# Nanobody design against a DUF448 domain-containing protein

Target, a DUF448 domain-containing protein from Bacillota: MKERKVPMRRCIGCMESKEKHCLIRIVNCDGSLKADPKGKANGRGTYVCADNIKCLEKAFKRKSFERNLNVAVSDENKAELLRQVKELSEMNER

Starting nanobody, numbered sequentially along the chain: QVQLQESGGGLVAAGGSLRLSCAASGNDSDIFFMGWYRQAPGKERELVASINNFGATKYADSVKGRFTISRDNAKNTVYLAMASLKPEDTAVYYCAARADYTPGRRGYYPSDYDYWGQGTQVTVSS

Computed backbone of the complex, before any changes:
């Protein structure tokens, strides 16, 4: 019997498990959180839904990145990460 | 290095449908976004539609509701379903791709793309 393995990860905003390609990986890069949409950055990461910015906002409110990645998250870093994730989930007109 | 191969072009009557395909090959299997551009004689190459690896899409206003871009990430293949075709849709259609993620590059401009196909002709007769 041939089994198909679909990589699954949990969004730290809504806590639902989804296929990895539905999620944007967030990594701690030298003390700063960054989006890693190709999943190739070194280090420990967490995931948020690619199609719902509210998952990222929930993770910020609950301090989920601080707890899971052992990182201090500045307001500047939150703003930049929101910009990055919004860009990845939207294909805006000029 | 990525090579792009378009297929599915041809001659079709106004009101008809076509489906273009573009397969990406090479050792860079992780393509960040892909898109379709078209160029009519004497005009600049213009965006038709683009799609990133999360499925977010962008369409030119002139094709919204008629064209649908889709993507099979496992095959590194992008498709353009074209319906309700008009003579104004006559052009060479080019597939384009960008492998790397760079913040601010969203696939809206030709300069956002690193790789281009050779093009496939779509001709819509009245």
């Amino acid at each position: 019997m041939k089994e198909r393995k679909v990589p699954m990860r949990r969004c730290i905003g809504c806590m639902e498990s989804k296929e990895k390609h539905c999620l944007i990986r967030i990594v701690n890069c030298d003390g700063s959180l960054k989006a890693d949409p190709k999943g190739k950055a070194n280090g420990r990461g967490t995931y948020v839904c690619a199609d719902n910015i509210k998952c990222l906002e929930k993770a910020f409110k609950r301090k989920s990145f601080e707890r899971n990645l052992n990182v201090a998250v500045s307001d500047e870093n939150k703003a930049e990460l929101l910009r990055q994730v919004k860009e990845l989930s939207e294909m805006n007109e000029r | 290095q990525v090579q792009l191969q378009e297929s599915g072009g041809g001659l079709v009557a106004a009101g008809g449908s076509l489906r273009l395909s573009c397969a990406a090959s090479g050792n860079d299997s992780d393509i960040f976004f892909m898109g379709w551009y078209r160029q009519a004689p004497g005009k600049e190459r213009e965006l038709v539609a683009s799609i990133n690896n999360f499925g977010a899409t962008k369409y030119a206003d002139s094709v919204k509701g008629r064209f649908t871009i889709s993507r099979d990430n496992a095959k590194n293949t992008v498709y353009l379903a074209m319906a309700s075709l008009k003579p104004e849709d006559t052009a060479v259609y080019y597939c384009a791709a960008r492998a790397d993620y760079t913040p601010g590059r969203r696939g809206y401009y030709p300069s956002d793309y690193d790789y281009w196909g050779q093009g496939t002709q779509v001709t819509v007769s009245s």

All structures and binding outcomes here are predictions from modeled complexes, not measurements.

## 1. N52G and F54Y

In the binder's CDR2, N52 hydrogen-bonds to the backbone of target L88 and lies against M91, while F54 contacts target I24, P37, A50 and L88. In terms of predicted binding, N52G with F54Y makes the binder far inferior to the starting design, which remains the parent sequence. No reliable complex emerges. Glycine cannot make the side-chain hydrogen bond and tyrosine brings a hydroxyl to a nonpolar patch, so either could be responsible.

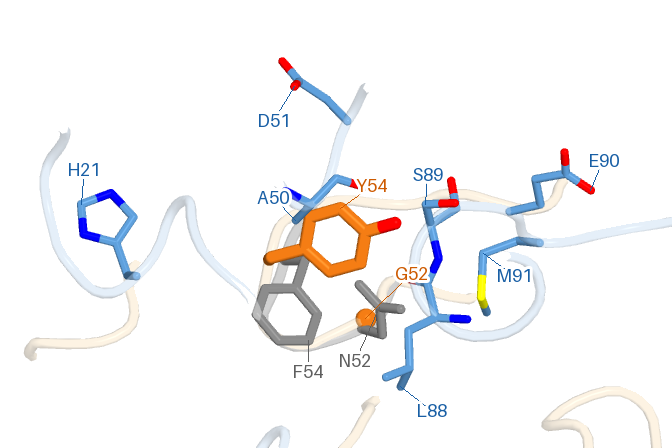
F54Y and N52G overlaid on the parent's pose near target A50, L88 and M91, with old side chains gray, new ones orange and target residues blue. In every panel, a dashed line is a polar contact in that particular model; the text goes by what most predictions agree on, which may be fewer bonds.

## 2. S50V and N53K

These CDR2 residues only graze the target, S50 at M91 and N53 at P37. Predicted affinity following S50V and N53K turns out higher, and the variant becomes the parent sequence. K53 hydrogen-bonds to the backbone of target P37, and binder D30 settles against target K38, while V50 makes no lasting contact. Lysine's reach may help, though the substitutions are not tested separately.

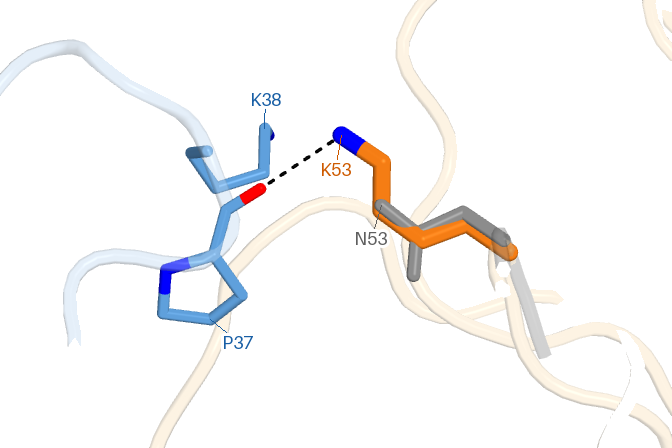
N53K beside target P37 and K38.

## 3. F54W and Y101D

F54 covers the target's nonpolar patch, sharing P37 and L88 with Y101 of CDR3. The F54W and Y101D variant is predicted to be strongly affinity-reducing and is dropped. Its placement on the target is uncertain. A bulkier ring may fit poorly, and aspartate replaces aromatic packing with a charge that could repel nearby target E87.

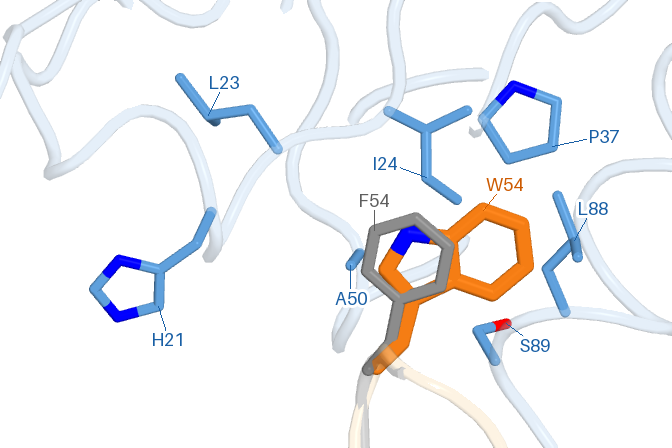
F54W overlaid on the parent's pose near target I24, P37, A50 and L88.

## 4. F32M and F33Y

In CDR1, F32 rests on target P37 and L88, while F33 has no consistent contact. In simulations, the F32M and F33Y variant binds far more favorably and becomes the parent sequence. M32 lies against target P37 and K38, and Y33 reaches M91. The salt bridge to target K38 passes from binder D30 to D28. Flexible methionine may let CDR1 sit more closely, but the gain belongs to the pair.

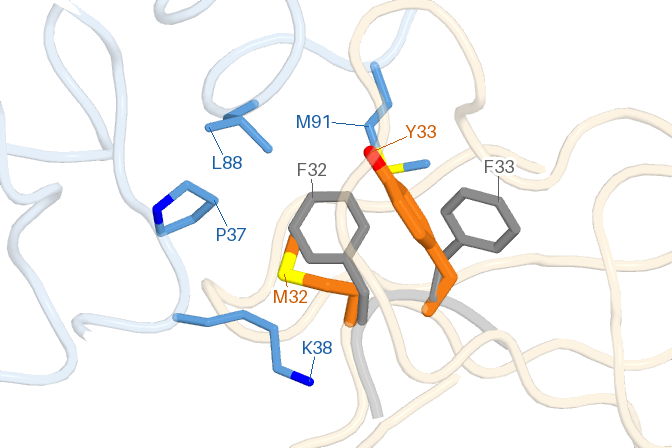
F32M and F33Y with target P37, K38, L88 and M91.

## 5. D28A

D28 in CDR1 forms a salt bridge with target K38. With D28A in place, the target is predicted to be engaged about as well, and the parent sequence stays. Alanine loses the contact, suggesting that this ion pair contributes little.

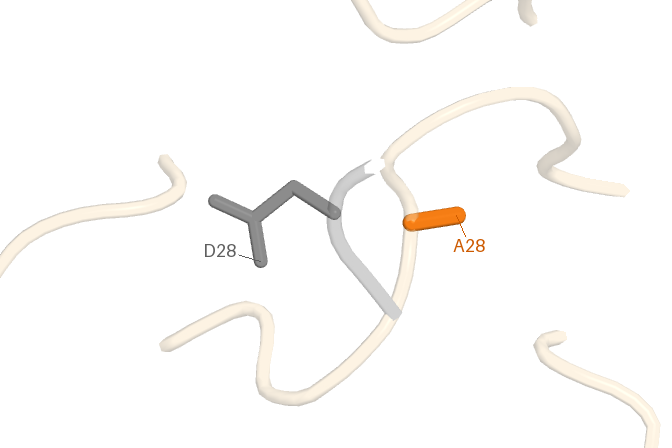
D28A with the earlier binder overlaid on the new pose, no target residue being near enough to draw.

## 6. A56L and K58L

In CDR2, A56 sits against target M91, and K58 skims the target's tail from M91 to R94. A56L with K58L presumably makes the binder far inferior at binding the target, and neither is kept. L56 contacts target D51 and S89 instead, and L58 contacts M91 and N92. Binder Y101 and Y108 gain hydrogen bonds, but Y33 loses target M91. The leucines may disturb the fit around that methionine.

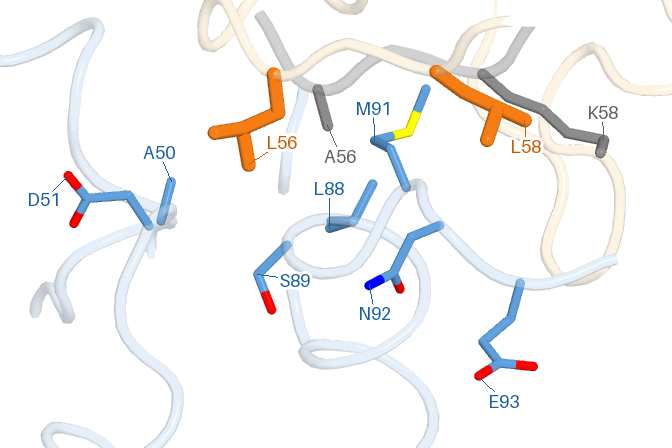
A56L and K58L with target D51, S89, M91 and N92.

## 7. F54W and K58G

F54 occupies the nonpolar patch, and K58 brushes the target's tail. Computed affinity following F54W and K58G turns out much lower, so the parent sequence stands. W54 keeps the packing and hydrogen-bonds to the backbone of target H21, while G58 only grazes M91. Despite new polar contacts from binder D30 and R106, Y33 loses target M91 and D100 loses its salt bridge to target K38. The larger ring or the flexible glycine may shift the neighboring loops.

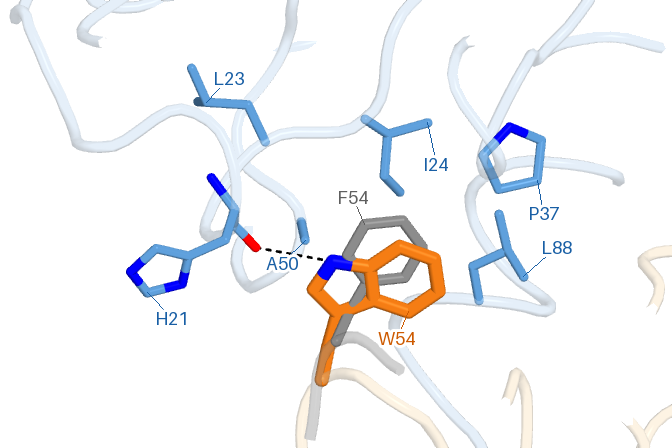
F54W among target H21, I24, P37, A50 and L88.

## 8. Y109S

Y109 in CDR3 leans on R94, the target's last residue. Y109S is predicted to be roughly affinity-neutral and is not adopted. Serine gives up the contact, which probably matters little because chain ends tend to be mobile.

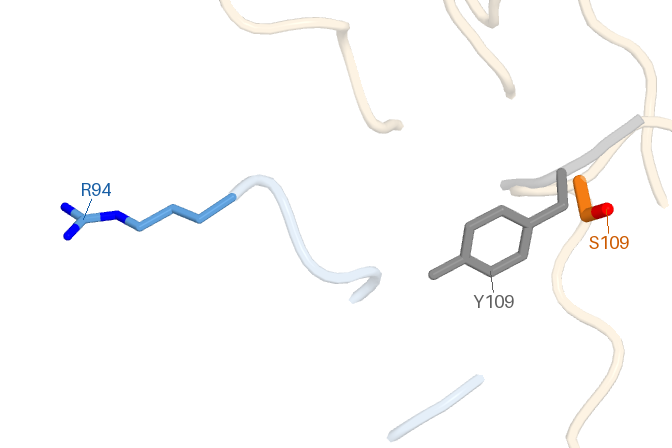
Y109S near target R94.

## 9. Y108T

Y108 in CDR3 contacts target M91 and R94 and hydrogen-bonds to the backbone of N92. In simulations, the Y108T variant binds about as favorably as the parent sequence, which is retained. T108 just reaches target M91, while binder Y101 gains a hydrogen bond to target E87. That bond may compensate, or the tail contacts may be worth little.

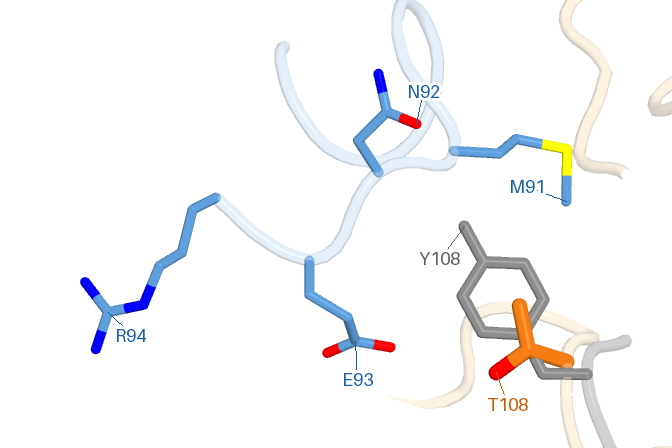
Y108T beside target M91 through R94.

## 10. N52M and G104N

N52 hydrogen-bonds to the backbone of target L88 and contacts M91, while the backbone of G104 in CDR3 bonds to target E87. With N52M and G104N in place, predicted engagement is far worse, and both are discarded. The model finds no dependable pose. Methionine cannot replace the amide's hydrogen bond, and asparagine may strain a loop shape that glycine allows.

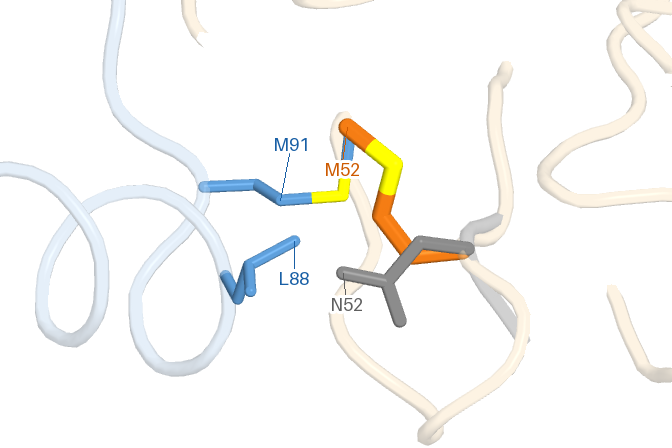
N52M overlaid on the parent's pose near target L88 and M91.

## 11. Y108H

Y108 again starts against target M91, N92 and R94. In predicted binding, Y108H makes the binder superior, and this variant becomes the parent sequence. H108 itself only brushes target M91, and binder D28 loses its salt bridge. However, binder K58 now rests on target M91, and Y101 contacts target Q84 and hydrogen-bonds to E87. Threonine also allows the E87 bond, so histidine's advantage may lie in the added packing by other residues.

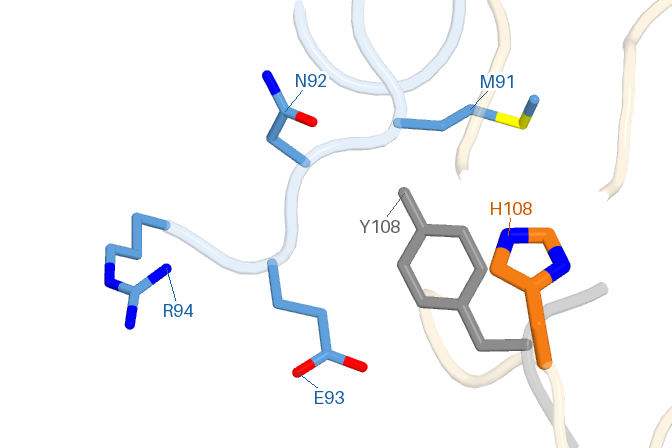
Y108H beside target M91 through R94.

## 12. F54W and R106K

F54 lies on the nonpolar patch, and R106 in CDR3 both contacts and salt-bridges target E87. Modeled affinity following F54W and R106K turns out much lower, and the parent sequence is kept. W54 adds contact with target C22 and hydrogen bonds to the backbones of H21 and L23. K106 stays against target E87 without the salt bridge. That loss may matter, although every variant carrying W54 fares badly, casting suspicion on the larger ring too.

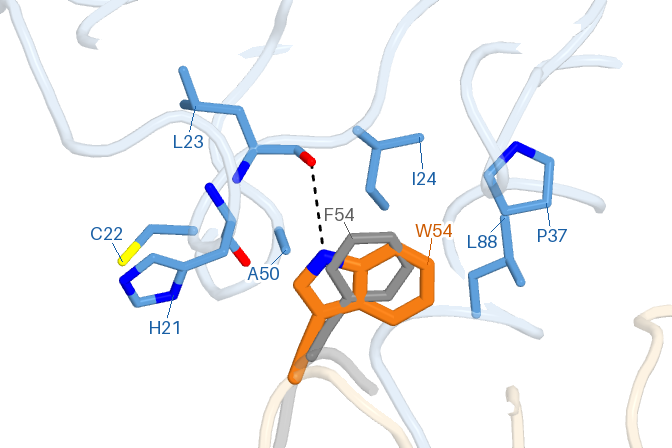
F54W with target H21, C22, L23, I24, P37, A50 and L88.

## 13. Y33F

Y33 in CDR1 rests against target M91. Y33F is predicted to be affinity-reducing, so tyrosine stays. Phenylalanine preserves the M91 contact, and binder D28 regains its salt bridge to target K38. This comparison isolates a benefit from the hydroxyl, though the contacts do not explain it.

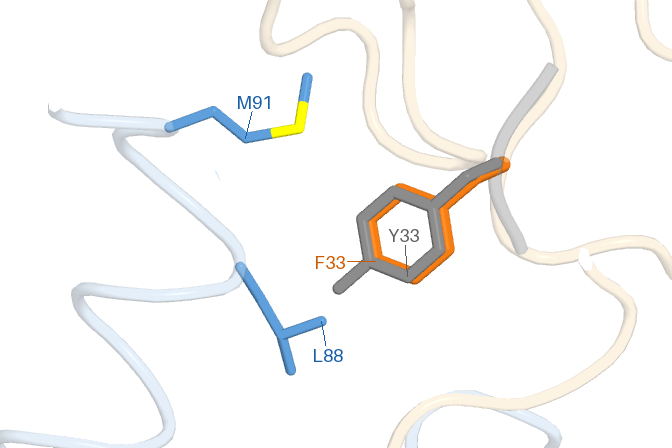
Y33F near target L88 and M91.

## 14. Y33P and K58L

Y33 and K58 both contact target M91, and K58 also reaches E93. In simulations, the Y33P and K58L variant binds far less favorably and is set aside. No trustworthy binding mode appears. Proline removes the ring and may distort the binder's backbone, while leucine removes a positive charge near an acidic residue.

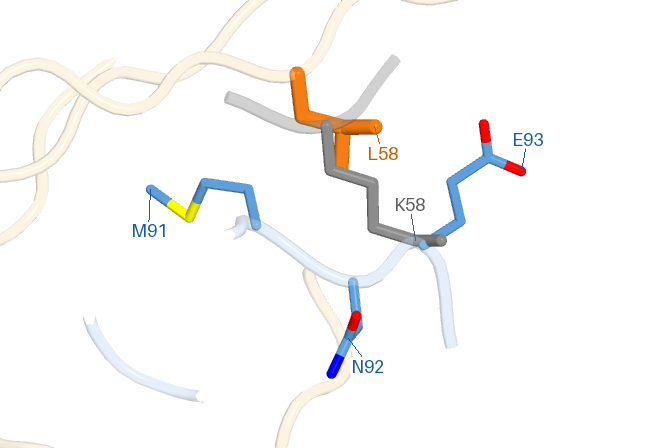
K58L with target M91, N92 and E93.

## 15. D28Q and P103M

D28 in CDR1 grazes target K38, and P103 in CDR3 sits on target Q84. With D28Q and P103M in place, the target is expected to be engaged far worse, so the parent sequence stands. Q28 has no stable contact, and M103 still touches Q84. Binder D30 and D100 both release target K38, with D30 pairing with K40 instead. Since D28A is tolerated, losing proline's rigidity is a plausible cause, though glutamine is not cleared.

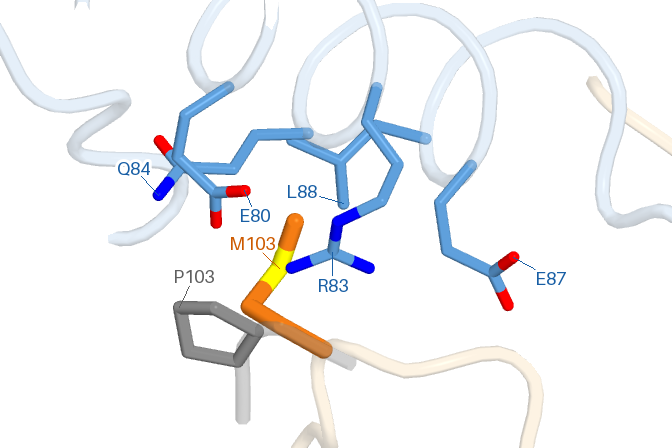
P103M near target E80, R83, Q84 and E87.

## 16. D28H and Y33K

Within CDR1, D28 lightly touches target K38 and Y33 contacts target M91. D28H with Y33K presumably makes the binder far inferior at binding, and both are dropped. Neither new residue holds a contact, though binder H108 reaches target M91. Again binder D30 moves to target K40, and D100 loses K38. Lysine probably replaces the ring poorly, but the same rearrangement with D28Q means position 28 could also contribute.

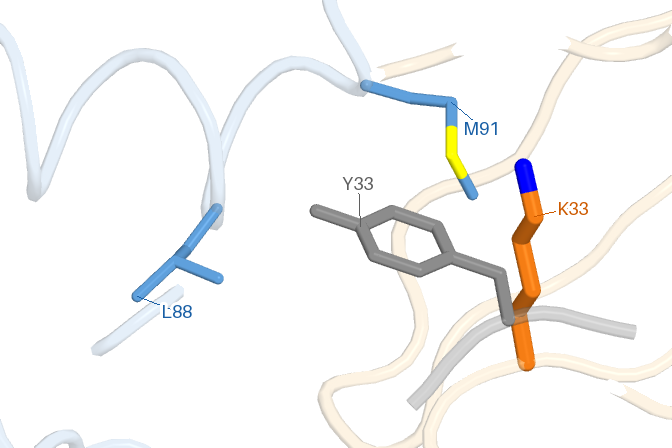
Y33K near target L88 and M91.

## 17. K58R and T102I

K58 in CDR2 contacts target M91 and E93, while T102 in CDR3 skims target E87. Predicted affinity following K58R and T102I is essentially unchanged, and the parent sequence stays. R58 keeps only M91, and I102 has no persistent contact. Arginine preserves a long, positively charged side chain, which may be enough here.

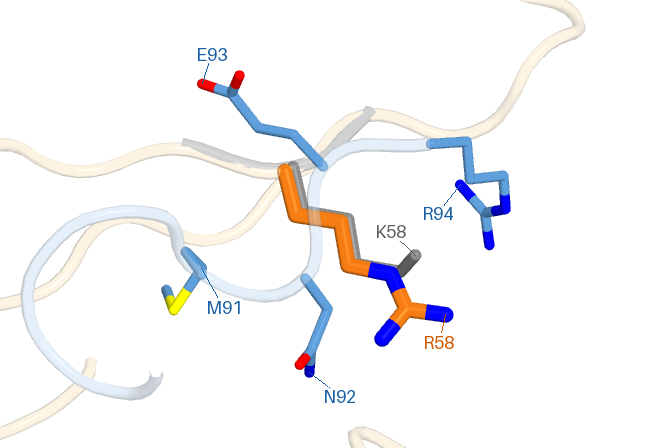
K58R beside target M91 through R94.

## 18. K53G and A99G

K53 in CDR2 hydrogen-bonds to the backbone of target P37, and the backbone of A99 in CDR3 bonds to target K38. The K53G and A99G variant is predicted to be strongly affinity-reducing and is not kept. G99 retains its bond, but G53 loses contact. Packing also disappears between binder D30 and target K38, and between binder K58 and target M91. The missing lysine bond and greater loop flexibility could both contribute.

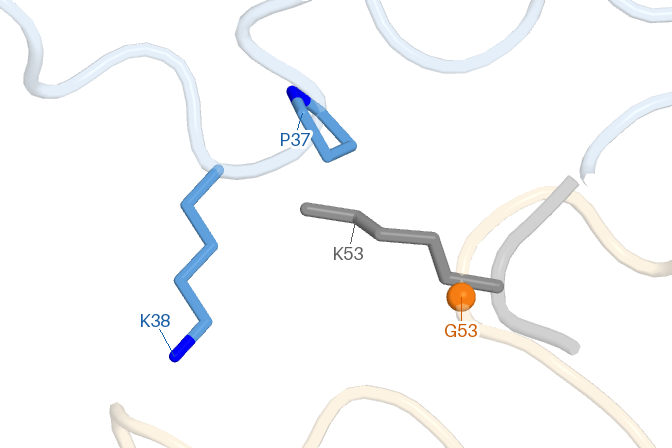
K53G near target P37 and K38.

## 19. F54I and A56Y

In CDR2, F54 contacts target I24, P37, A50 and L88, and A56 contacts target M91. In simulations, the F54I and A56Y variant binds far less favorably, leaving the parent sequence in place. No convincing complex forms. Branched isoleucine may cover the patch poorly, and tyrosine may be too bulky for alanine's place.

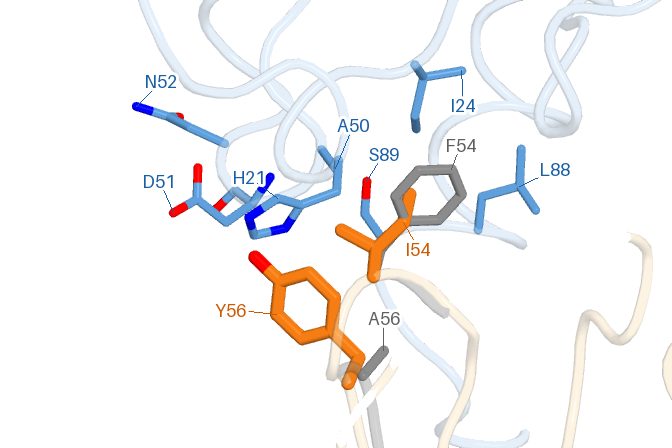
F54I and A56Y overlaid on the parent's pose near target I24, A50, D51, L88 and S89.

## What the predictions favor

Variant 11 is the best overall, carrying F32M, F33Y, S50V, N53K and Y108H. It is predicted to bind far better than the starting design, with a confidently modeled interface.

Final sequence: QVQLQESGGGLVAAGGSLRLSCAASGNDSDIMYMGWYRQAPGKERELVAVINKFGATKYADSVKGRFTISRDNAKNTVYLAMASLKPEDTAVYYCAARADYTPGRRGHYPSDYDYWGQGTQVTVSS

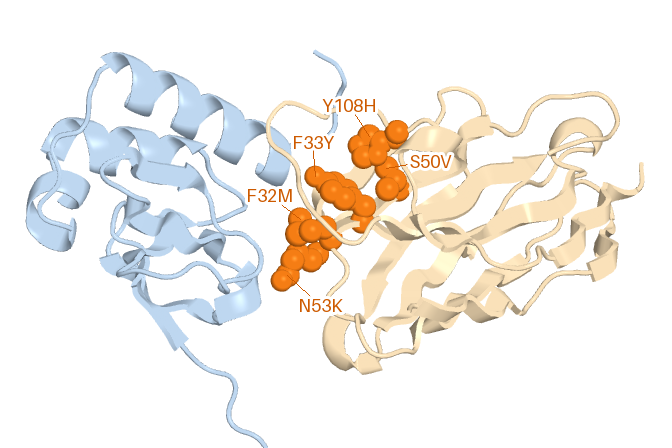
The final complex, with the target pale blue, the binder pale orange and side chains that differ from the start as orange spheres.

The predictions favor covering the target's nonpolar I24, P37, A50 and L88 with phenylalanine at binder position 54, assisted by M32 and Y101. Target M91 is surrounded by binder Y33, V50, N52, A56 and K58. Here the models prefer tyrosine to phenylalanine at 33, and appear to suit a small residue at 56 and a long, basic one at 58.

Polar contacts frame this core. Binder N52 and K53 supply hydrogen bonds to the backbones of target L88 and P37. Binder D30, A99 and the acidic D100 hold target K38, while Y101, P103, G104 and R106 meet the target helix at Q84 and E87. Contacts with target R94 seem dispensable, and histidine is the preferred residue tried at binder position 108.

The predictions argue against replacing binder N52 or F54, enlarging A56, or disturbing the grip on target K38, though that evidence comes from paired substitutions. Extra hydrogen bonds alone, such as those W54 makes, do not ensure better predicted binding.